# Designing a minibinder for a bacterial CRM domain-containing protein

Target: MPLTPKQKQTLKAQAHALHPIVLIGNNGFTDNVKKEIETGLEAHELIKIRMQQTDRESRKETFKMICDTVHAEAIQLVGKVGILYRESARKNKVKK

Starting binder: MSYLDFEVEASDPEAVLRIFRKYAPIVEQDGELGEGRYVYASAVPDYVTFYYLFEDGRMLAARIPREGNEEAIRRIMRELRELAAR

The two are predicted to dock like this:
């Protein structure tokens, strides 16, 4: 079910204070970077990543590909920074 | 399981870059070195990545495959901690 505009705005506000946790470097969106992003989404649901690419259109395409690949909502792309959201099974904590 | 419990303060970006290049087969630098604060680790099953975060949100990354590099990972952690203690 897609996020509503209000839900996206709330997530943008929450993400403002976050630091990037993954760099998409010269080697691009590698399998290892994908694993880092998936781990971050599972742990935090809402993460910020940084893309080294200088071309704005290349960053848009890369960010879309990342979000599609990891099944995350694209919350915001500002400059070289992308904000992604994916609901995590870890949020359904069960007391032991 | 997700992240290695590692975070140190480091204010000398050239020293951090030198340490990263000494131990990591892959070092990624997002632009010129800037003022930095922290080195922290992101670990997945096959890799450990050390990130140096600059004040403006840019990052320096050192990526080390786990298999065959356990000694290198221990040494980079030790040197970064020693740098932070100075």
């Amino acid at each position: 079910m897609p996020l509503t505009p209000k839900q996206k705005q709330t997530l943008k506000a929450q993400a403002h204070a976050l630091h990037p946790i993954v760099l998409i470097g010269n080697n691009g969106f590698t399998d290892n970077v994908k694993k880092e992003i998936e781990t971050g989404l599972e742990a935090h649901e809402l993460i910020k990543i940084r893309m080294q690419q200088t071309d704005r259109e290349s960053r848009k395409e890369t960010f879309k590909m990342i979000c599609d690949t990891v099944h995350a909502e694209a919350i915001q792309l500002v400059g070289k920074v992308g904000i992604l959201y994916r609901e995590s099974a870890r949020k359904n904590k069960v007391k032991k | 399981m997700s992240y290695l419990d590692f975070e140190v303060e480091a204010s000398d970006p050239e020293a951090v870059l030198r340490i990263f290049r000494k131990y990591a087969p892959i070092v990624e630098q997002d632009g010129e070195l800037g003022e930095g604060r922290y080195v922290y680790a992101s670990a997945v099953p096959d890799y450990v990545t050390f990130y140096y975060l600059f004040e403006d949100g840019r990052m320096l990354a050192a990526r080390i495959p786990r298999e065959g590099n356990e000694e290198a990972i221990r040494r980079i952690m030790r040197e970064l901690r020693e740098l932070a203690a100075r």

All structures and binding changes here are computed predictions, not measurements.

## Step 1

Problem: In what direction, if any, would E28D/V44L move predicted binding relative to the starting design?

Solution: Downward. Binder E28, on strand 1, packs against target G25 and hydrogen-bonds to the N26 backbone, while V44, on strand 2, rests on target K35 and E36. The variant has no reliable pose, so either the shorter acid or the larger leucine could be responsible. The starting design remains the template, the best design so far, on which each step builds.

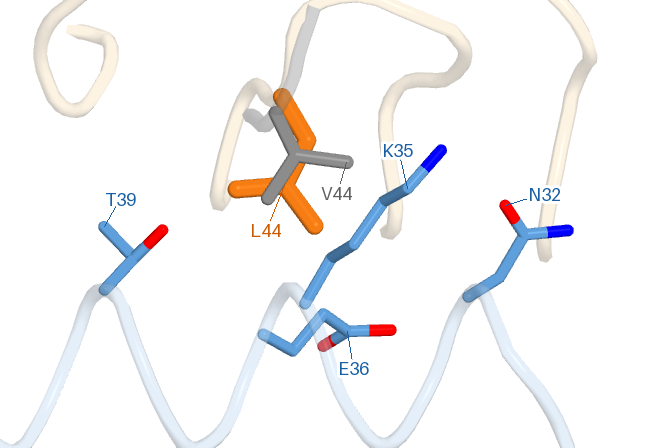
V44L, overlaid on the earlier pose near target K35 and E36, with the old side chain gray, the new one orange and target residues blue. These views use one predicted model apiece and draw its polar contacts as dashes; only those that persist from model to model count as bonds in the text.

## Step 2

Problem: Is predicted binding preserved, improved or reduced following D30Q/R63H?

Solution: Reduced, so the template stands. Binder D30 (strand 1) forms a salt bridge with target R50, and R63 (strand 4) forms one with target E36. Glutamine and a mostly neutral histidine are poor substitutes for those charges, which may explain why the variant cannot be placed confidently.

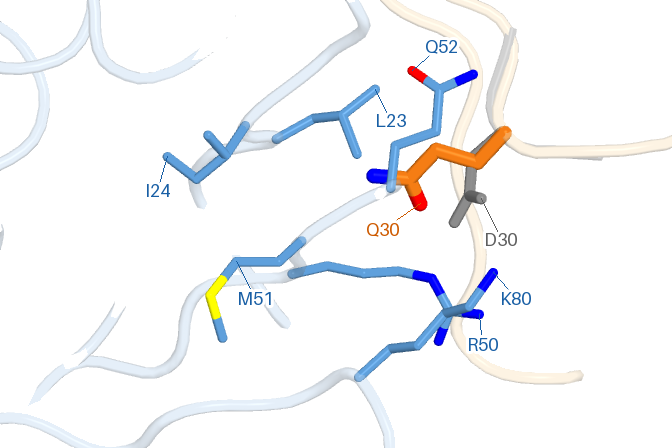
D30Q, overlaid on the earlier pose near target L23 and R50.

## Step 3

Problem: Determine whether predicted binding rises after S42I/R81E.

Solution: Yes, it rises, and this becomes the template. On binder strand 2, serine's hydrogen bond to target E36 gives way to isoleucine packing against that residue, and binder T49 now packs there too. Position 81, in helix 2, has no steady contact in either form. Better nonpolar packing is a plausible cause, though neither substitution is tested alone.

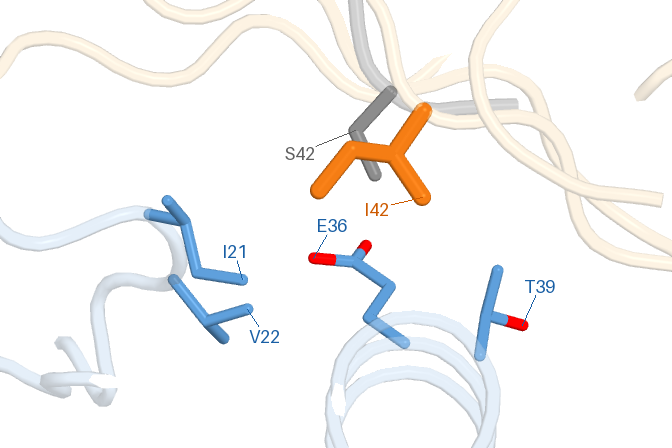
S42I beside target E36 and T39.

## Step 4

Problem: Would you expect E28V/Y40L to destabilise the complex?

Solution: Yes, it is likely to be strongly destabilised, and the pair is dropped. Binder Y40 (strand 2) packs on target I21 and hydrogen-bonds to the P20 and I21 backbone, while E28 lies against target G25. Both replacements lack hydrogen-bonding side chains, a possible reason that no dependable pose emerges.

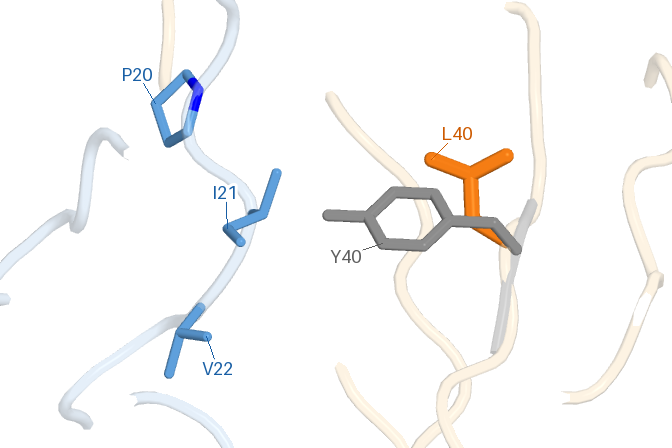
Y40L, overlaid on the earlier pose near target P20 and I21.

## Step 5

Problem: Rate the predicted effect of Q29I/V44A on binding.

Solution: Harmful, most likely; the template is unchanged. Binder Q29 (strand 1) bonds to target Q52 through its backbone, which isoleucine could in principle still do. Alanine offers less surface than V44 to target K35 and E36. Lost packing is conceivable, but the variant's pose is too uncertain to tell.

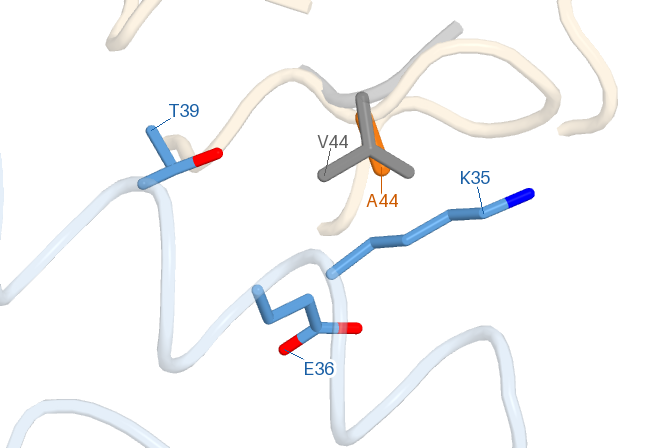
V44A beside target K35 and E36.

## Step 6

Problem: Which way, if any, would I42L/L53I move predicted binding?

Solution: Downward, so neither is kept. Binder I42 packs on target E36, and L53 (strand 3) on target H19. These substitutions only move a side-chain branch, yet the model no longer settles on a pose. Shape may matter as well as hydrophobicity at one or both sites.

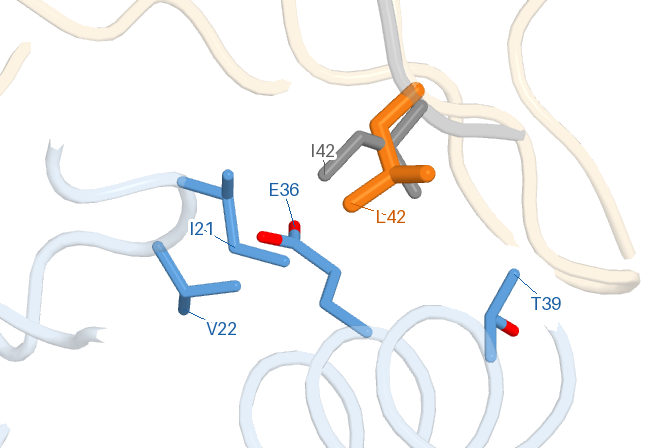
I42L beside target E36 and T39.

## Step 7

Problem: Does Y3I/E28K preserve, improve or reduce predicted binding?

Solution: It reduces it sharply, and the template stays. Binder Y3, in a loop, only grazes target A43 and H44, whereas E28 packs on target G25. A long, positive lysine may suit that target loop poorly, but without a trustworthy pose, Y3I cannot be excused.

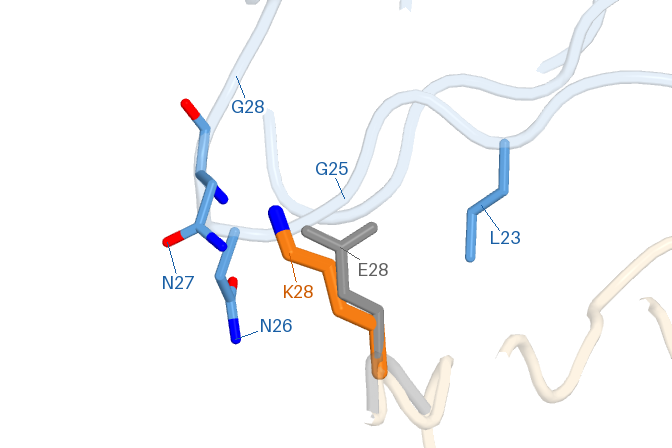
E28K, overlaid on the earlier pose near target G25 and N26.

## Step 8

Problem: Determine whether L53N/E81R raises predicted binding.

Solution: Yes, it does, giving a new template. Binder position 53 trades packing on target H19 for a hydrogen bond to the P20 backbone, a natural partner for asparagine's amide. Binder M59 gains packing on target R50, while T49 loses its packing on E36. The restored R81 makes no steady contact, although an indirect contribution remains possible.

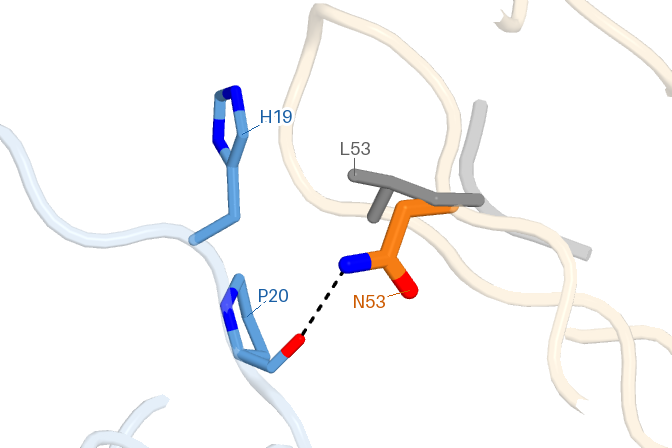
L53N beside target H19 and P20.

## Step 9

Problem: Would you expect D30E/N53I to destabilise the complex?

Solution: Yes, probably severely, so both are discarded. Glutamate keeps the charge that binder D30 offers target R50 but extends its reach. Isoleucine cannot reproduce N53's side-chain hydrogen bond to the target P20 backbone. Either could matter, since the variant's placement is unresolved.

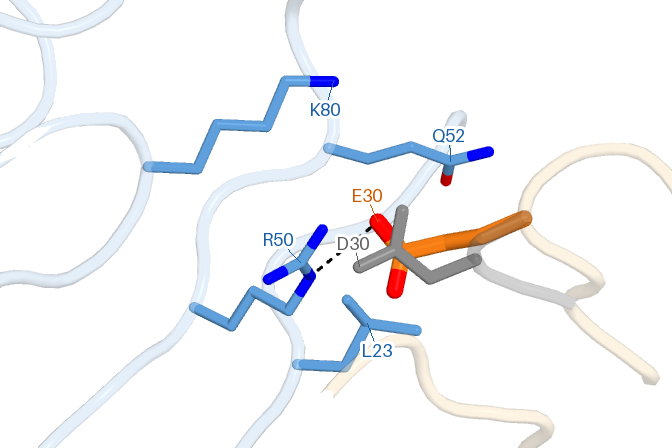
D30E beside target R50 and K80.

## Step 10

Problem: Rate R58L/R63K as a modification to predicted binding.

Solution: Harmful, most likely, and not adopted. On binder strand 4, position 58 loses its packing on target R50. K63 keeps the salt bridge to target E36 but lacks arginine's hydrogen bond to the L23 backbone, suggesting that charge is only part of R63's job. New bonds from binder D30 to target K80 and from binder G57 to target R50 apparently do not compensate.

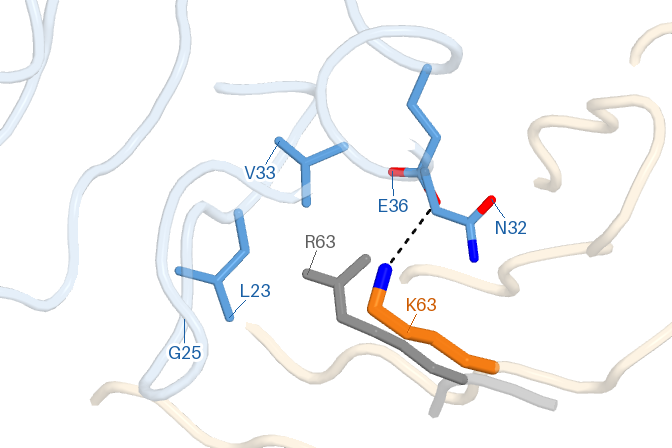
R63K beside target L23 and E36.

## Step 11

Problem: In what direction, if any, would A10V/M59F move predicted binding?

Solution: Steeply downward, leaving the template in place. Binder A10, in a loop, has no steady contact, but M59 (strand 4) lies across target P20, I21, V22, L23 and R50. No convincing pose is found. A rigid ring may not fit where flexible methionine does, though A10V could also disturb the fold.

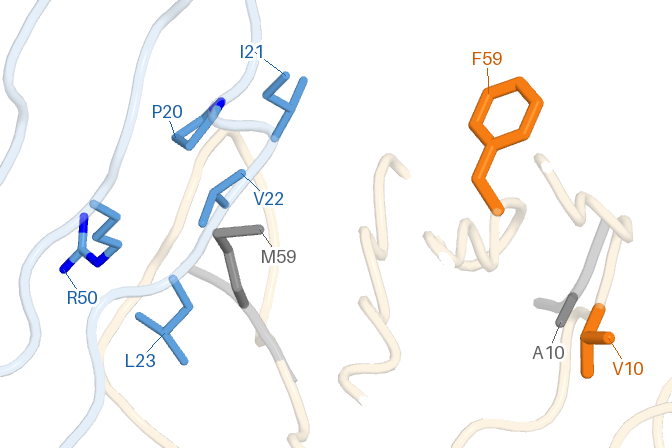
M59F and A10V, overlaid on the earlier pose, with target P20 to L23 and R50.

## Step 12

Problem: Is predicted binding preserved, improved or reduced following N53W/R58W?

Solution: Reduced, so the template holds. Binder W53 packs on target H19 and P20 in place of asparagine's hydrogen bond, and W58 loses arginine's contact with target R50. The added bulk seems a poor exchange, even with a new salt bridge from binder D30 to target K80.

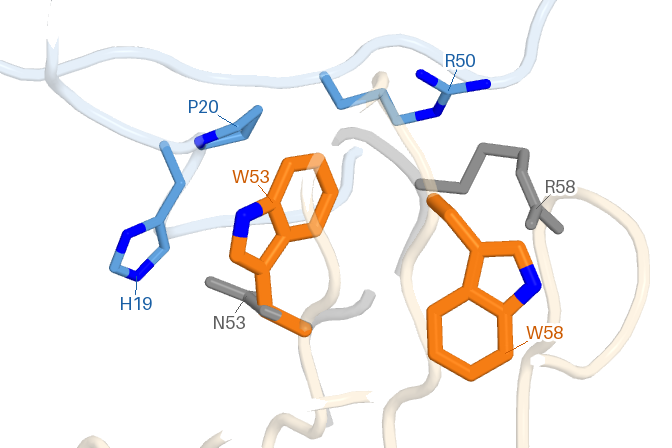
N53W and R58W with target H19, P20 and R50.

## Step 13

Problem: Determine whether predicted binding rises after E28H/R63G.

Solution: No, it falls heavily, and the pair is set aside. Histidine replaces the binder acid that packs and hydrogen-bonds at target G25. Glycine removes the side chain linking target E36 and L23, and may also loosen strand 4. With the pose in doubt, these effects cannot be separated.

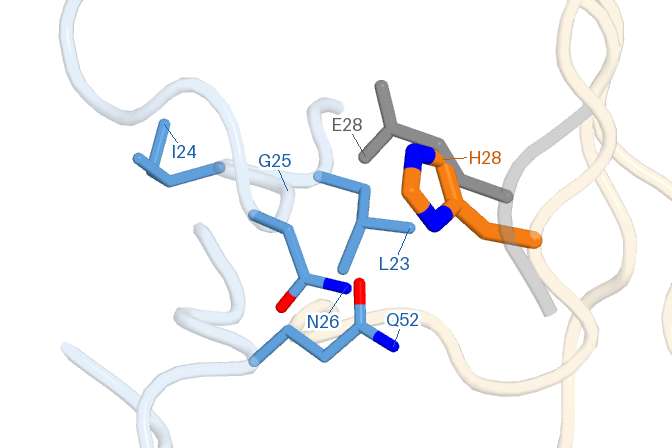
E28H, overlaid on the earlier pose near target G25 and N26.

## Step 14

Problem: Would you expect G57S/R58L to destabilise the complex?

Solution: Yes, it likely does, and the template is retained. On binder strand 4, S57 loses glycine's faint contact with target P20 and R50, while L58 spreads from R50 across target P20 to L23. Binder E55 and D56 gain backbone bonds, but N53 and M59 lose target P20, and D30 stops packing on R50. The rearrangement seems to cost more than it returns.

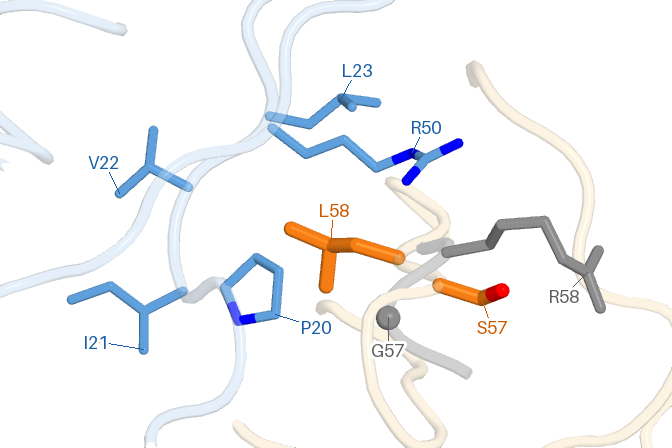
G57S and R58L with target P20 to L23 and R50.

## Step 15

Problem: Rate the predicted effect of E7R/E28D on binding.

Solution: Highly beneficial, most likely, and this becomes the template. Binder D28 still packs on target G25, but its hydrogen bond moves from the G25 backbone to that of N26. Binder D30 gains a salt bridge to target K80, and R37 and E55 engage target H19, while N53 loses its bond to P20. Loop position 7 has no steady contact before or after. The shorter acid may seat the binder better, but E28D also appears in step 1's weaker variant, so context or R7 may matter.

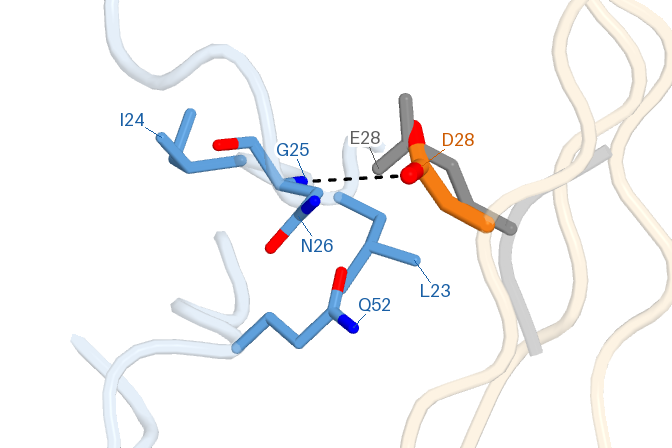
E28D beside target G25 and N26.

## Step 16

Problem: Which way, if any, would E55A/R58Y move predicted binding?

Solution: Far downward, so neither is carried on. Binder loop position 55 loses its backbone hydrogen bond to target H19. However, Y58 packs on target R50, which arginine only brushes, and binder N53 regains its bond to target P20. These contacts do not explain so large a drop.

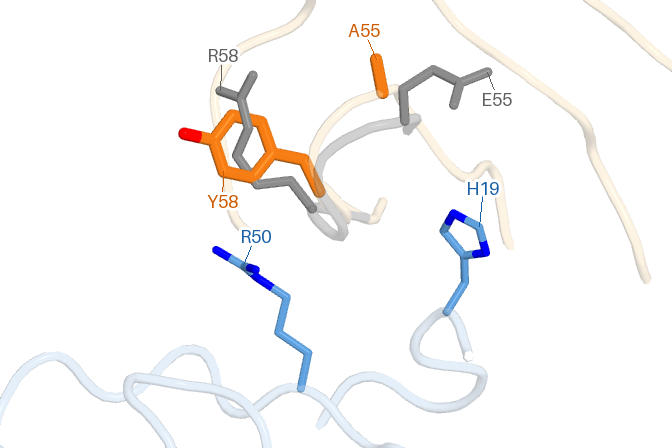
E55A and R58Y with target H19 and R50.

## Step 17

Problem: Does Y51K/F54N preserve, improve or reduce predicted binding?

Solution: It reduces it greatly, and the template stands. On binder strand 3, Y51 packs on target V22, L23 and E36 and hydrogen-bonds to E36 and the L23 backbone. F54 scarcely reaches target H19. Losing tyrosine's ring and hydroxyl plausibly explains the lack of a credible pose, though F54 may support the fold.

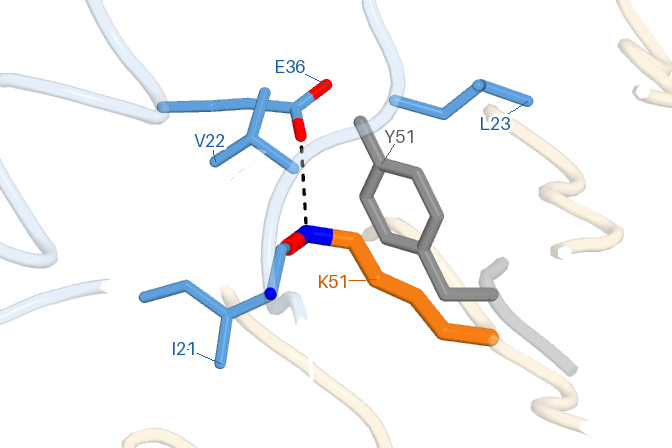
Y51K beside target V22, L23 and E36.

## Step 18

Problem: Determine whether predicted binding rises after D28E/I42S.

Solution: No, it falls markedly, and both reversions are rejected. Binder E28 merely skims the target loop, losing the N26 bond, and S42 gives up packing on target E36 and T39. Binder D30, R37 and Y40 also lose interactions with target K80, H19 and I21, respectively. This supports keeping D28 and I42 together, without dividing the credit.

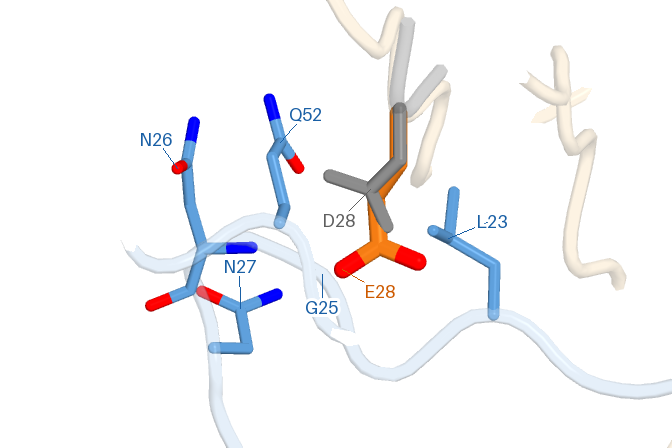
D28E beside target G25 and N26.

## What the predictions favor

The best design comes from step 15 and carries E7R/E28D/S42I/L53N. It has a confidently modelled interface and is predicted to bind far better than the start.

Final binder: MSYLDFRVEASDPEAVLRIFRKYAPIVDQDGELGEGRYVYAIAVPDYVTFYYNFEDGRMLAARIPREGNEEAIRRIMRELRELAAR

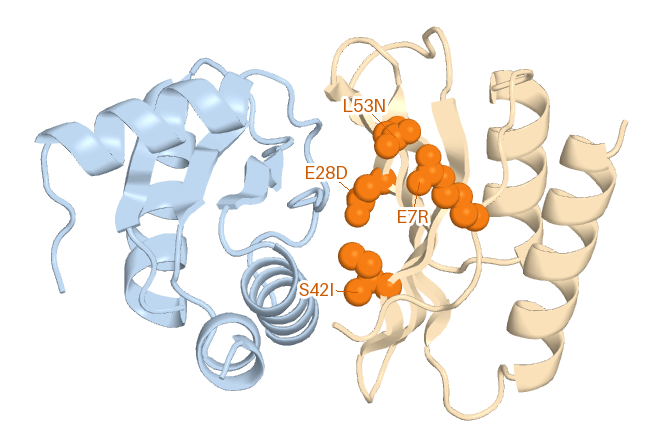
The final complex, with the target pale blue, the binder pale orange and side chains that differ from the start as orange spheres.

Along target P20 to L23, the predictions favor flexible, nonpolar M59 beside the binder tyrosines Y40 and Y51, which combine packing with hydrogen bonds to the target backbone. Around target E36, they favor branched I42 and V44 for packing, hydroxyls from T49 and Y51, and R63, which reaches both E36 and the L23 backbone.

Short acids are favored at binder 28, facing target G25 and N26, and at binder 30, facing target R50 and K80. Near target H19, the best design keeps E55 and a small, polar N53, although N53's hydrogen bond does not persist.

The predictions discourage removing the charges at 30 and 63, replacing the tyrosines at 40 and 51, resizing V44, or putting aromatic rings at 53, 58 or 59. Because every substitution comes paired with another, these single-position preferences remain inferences.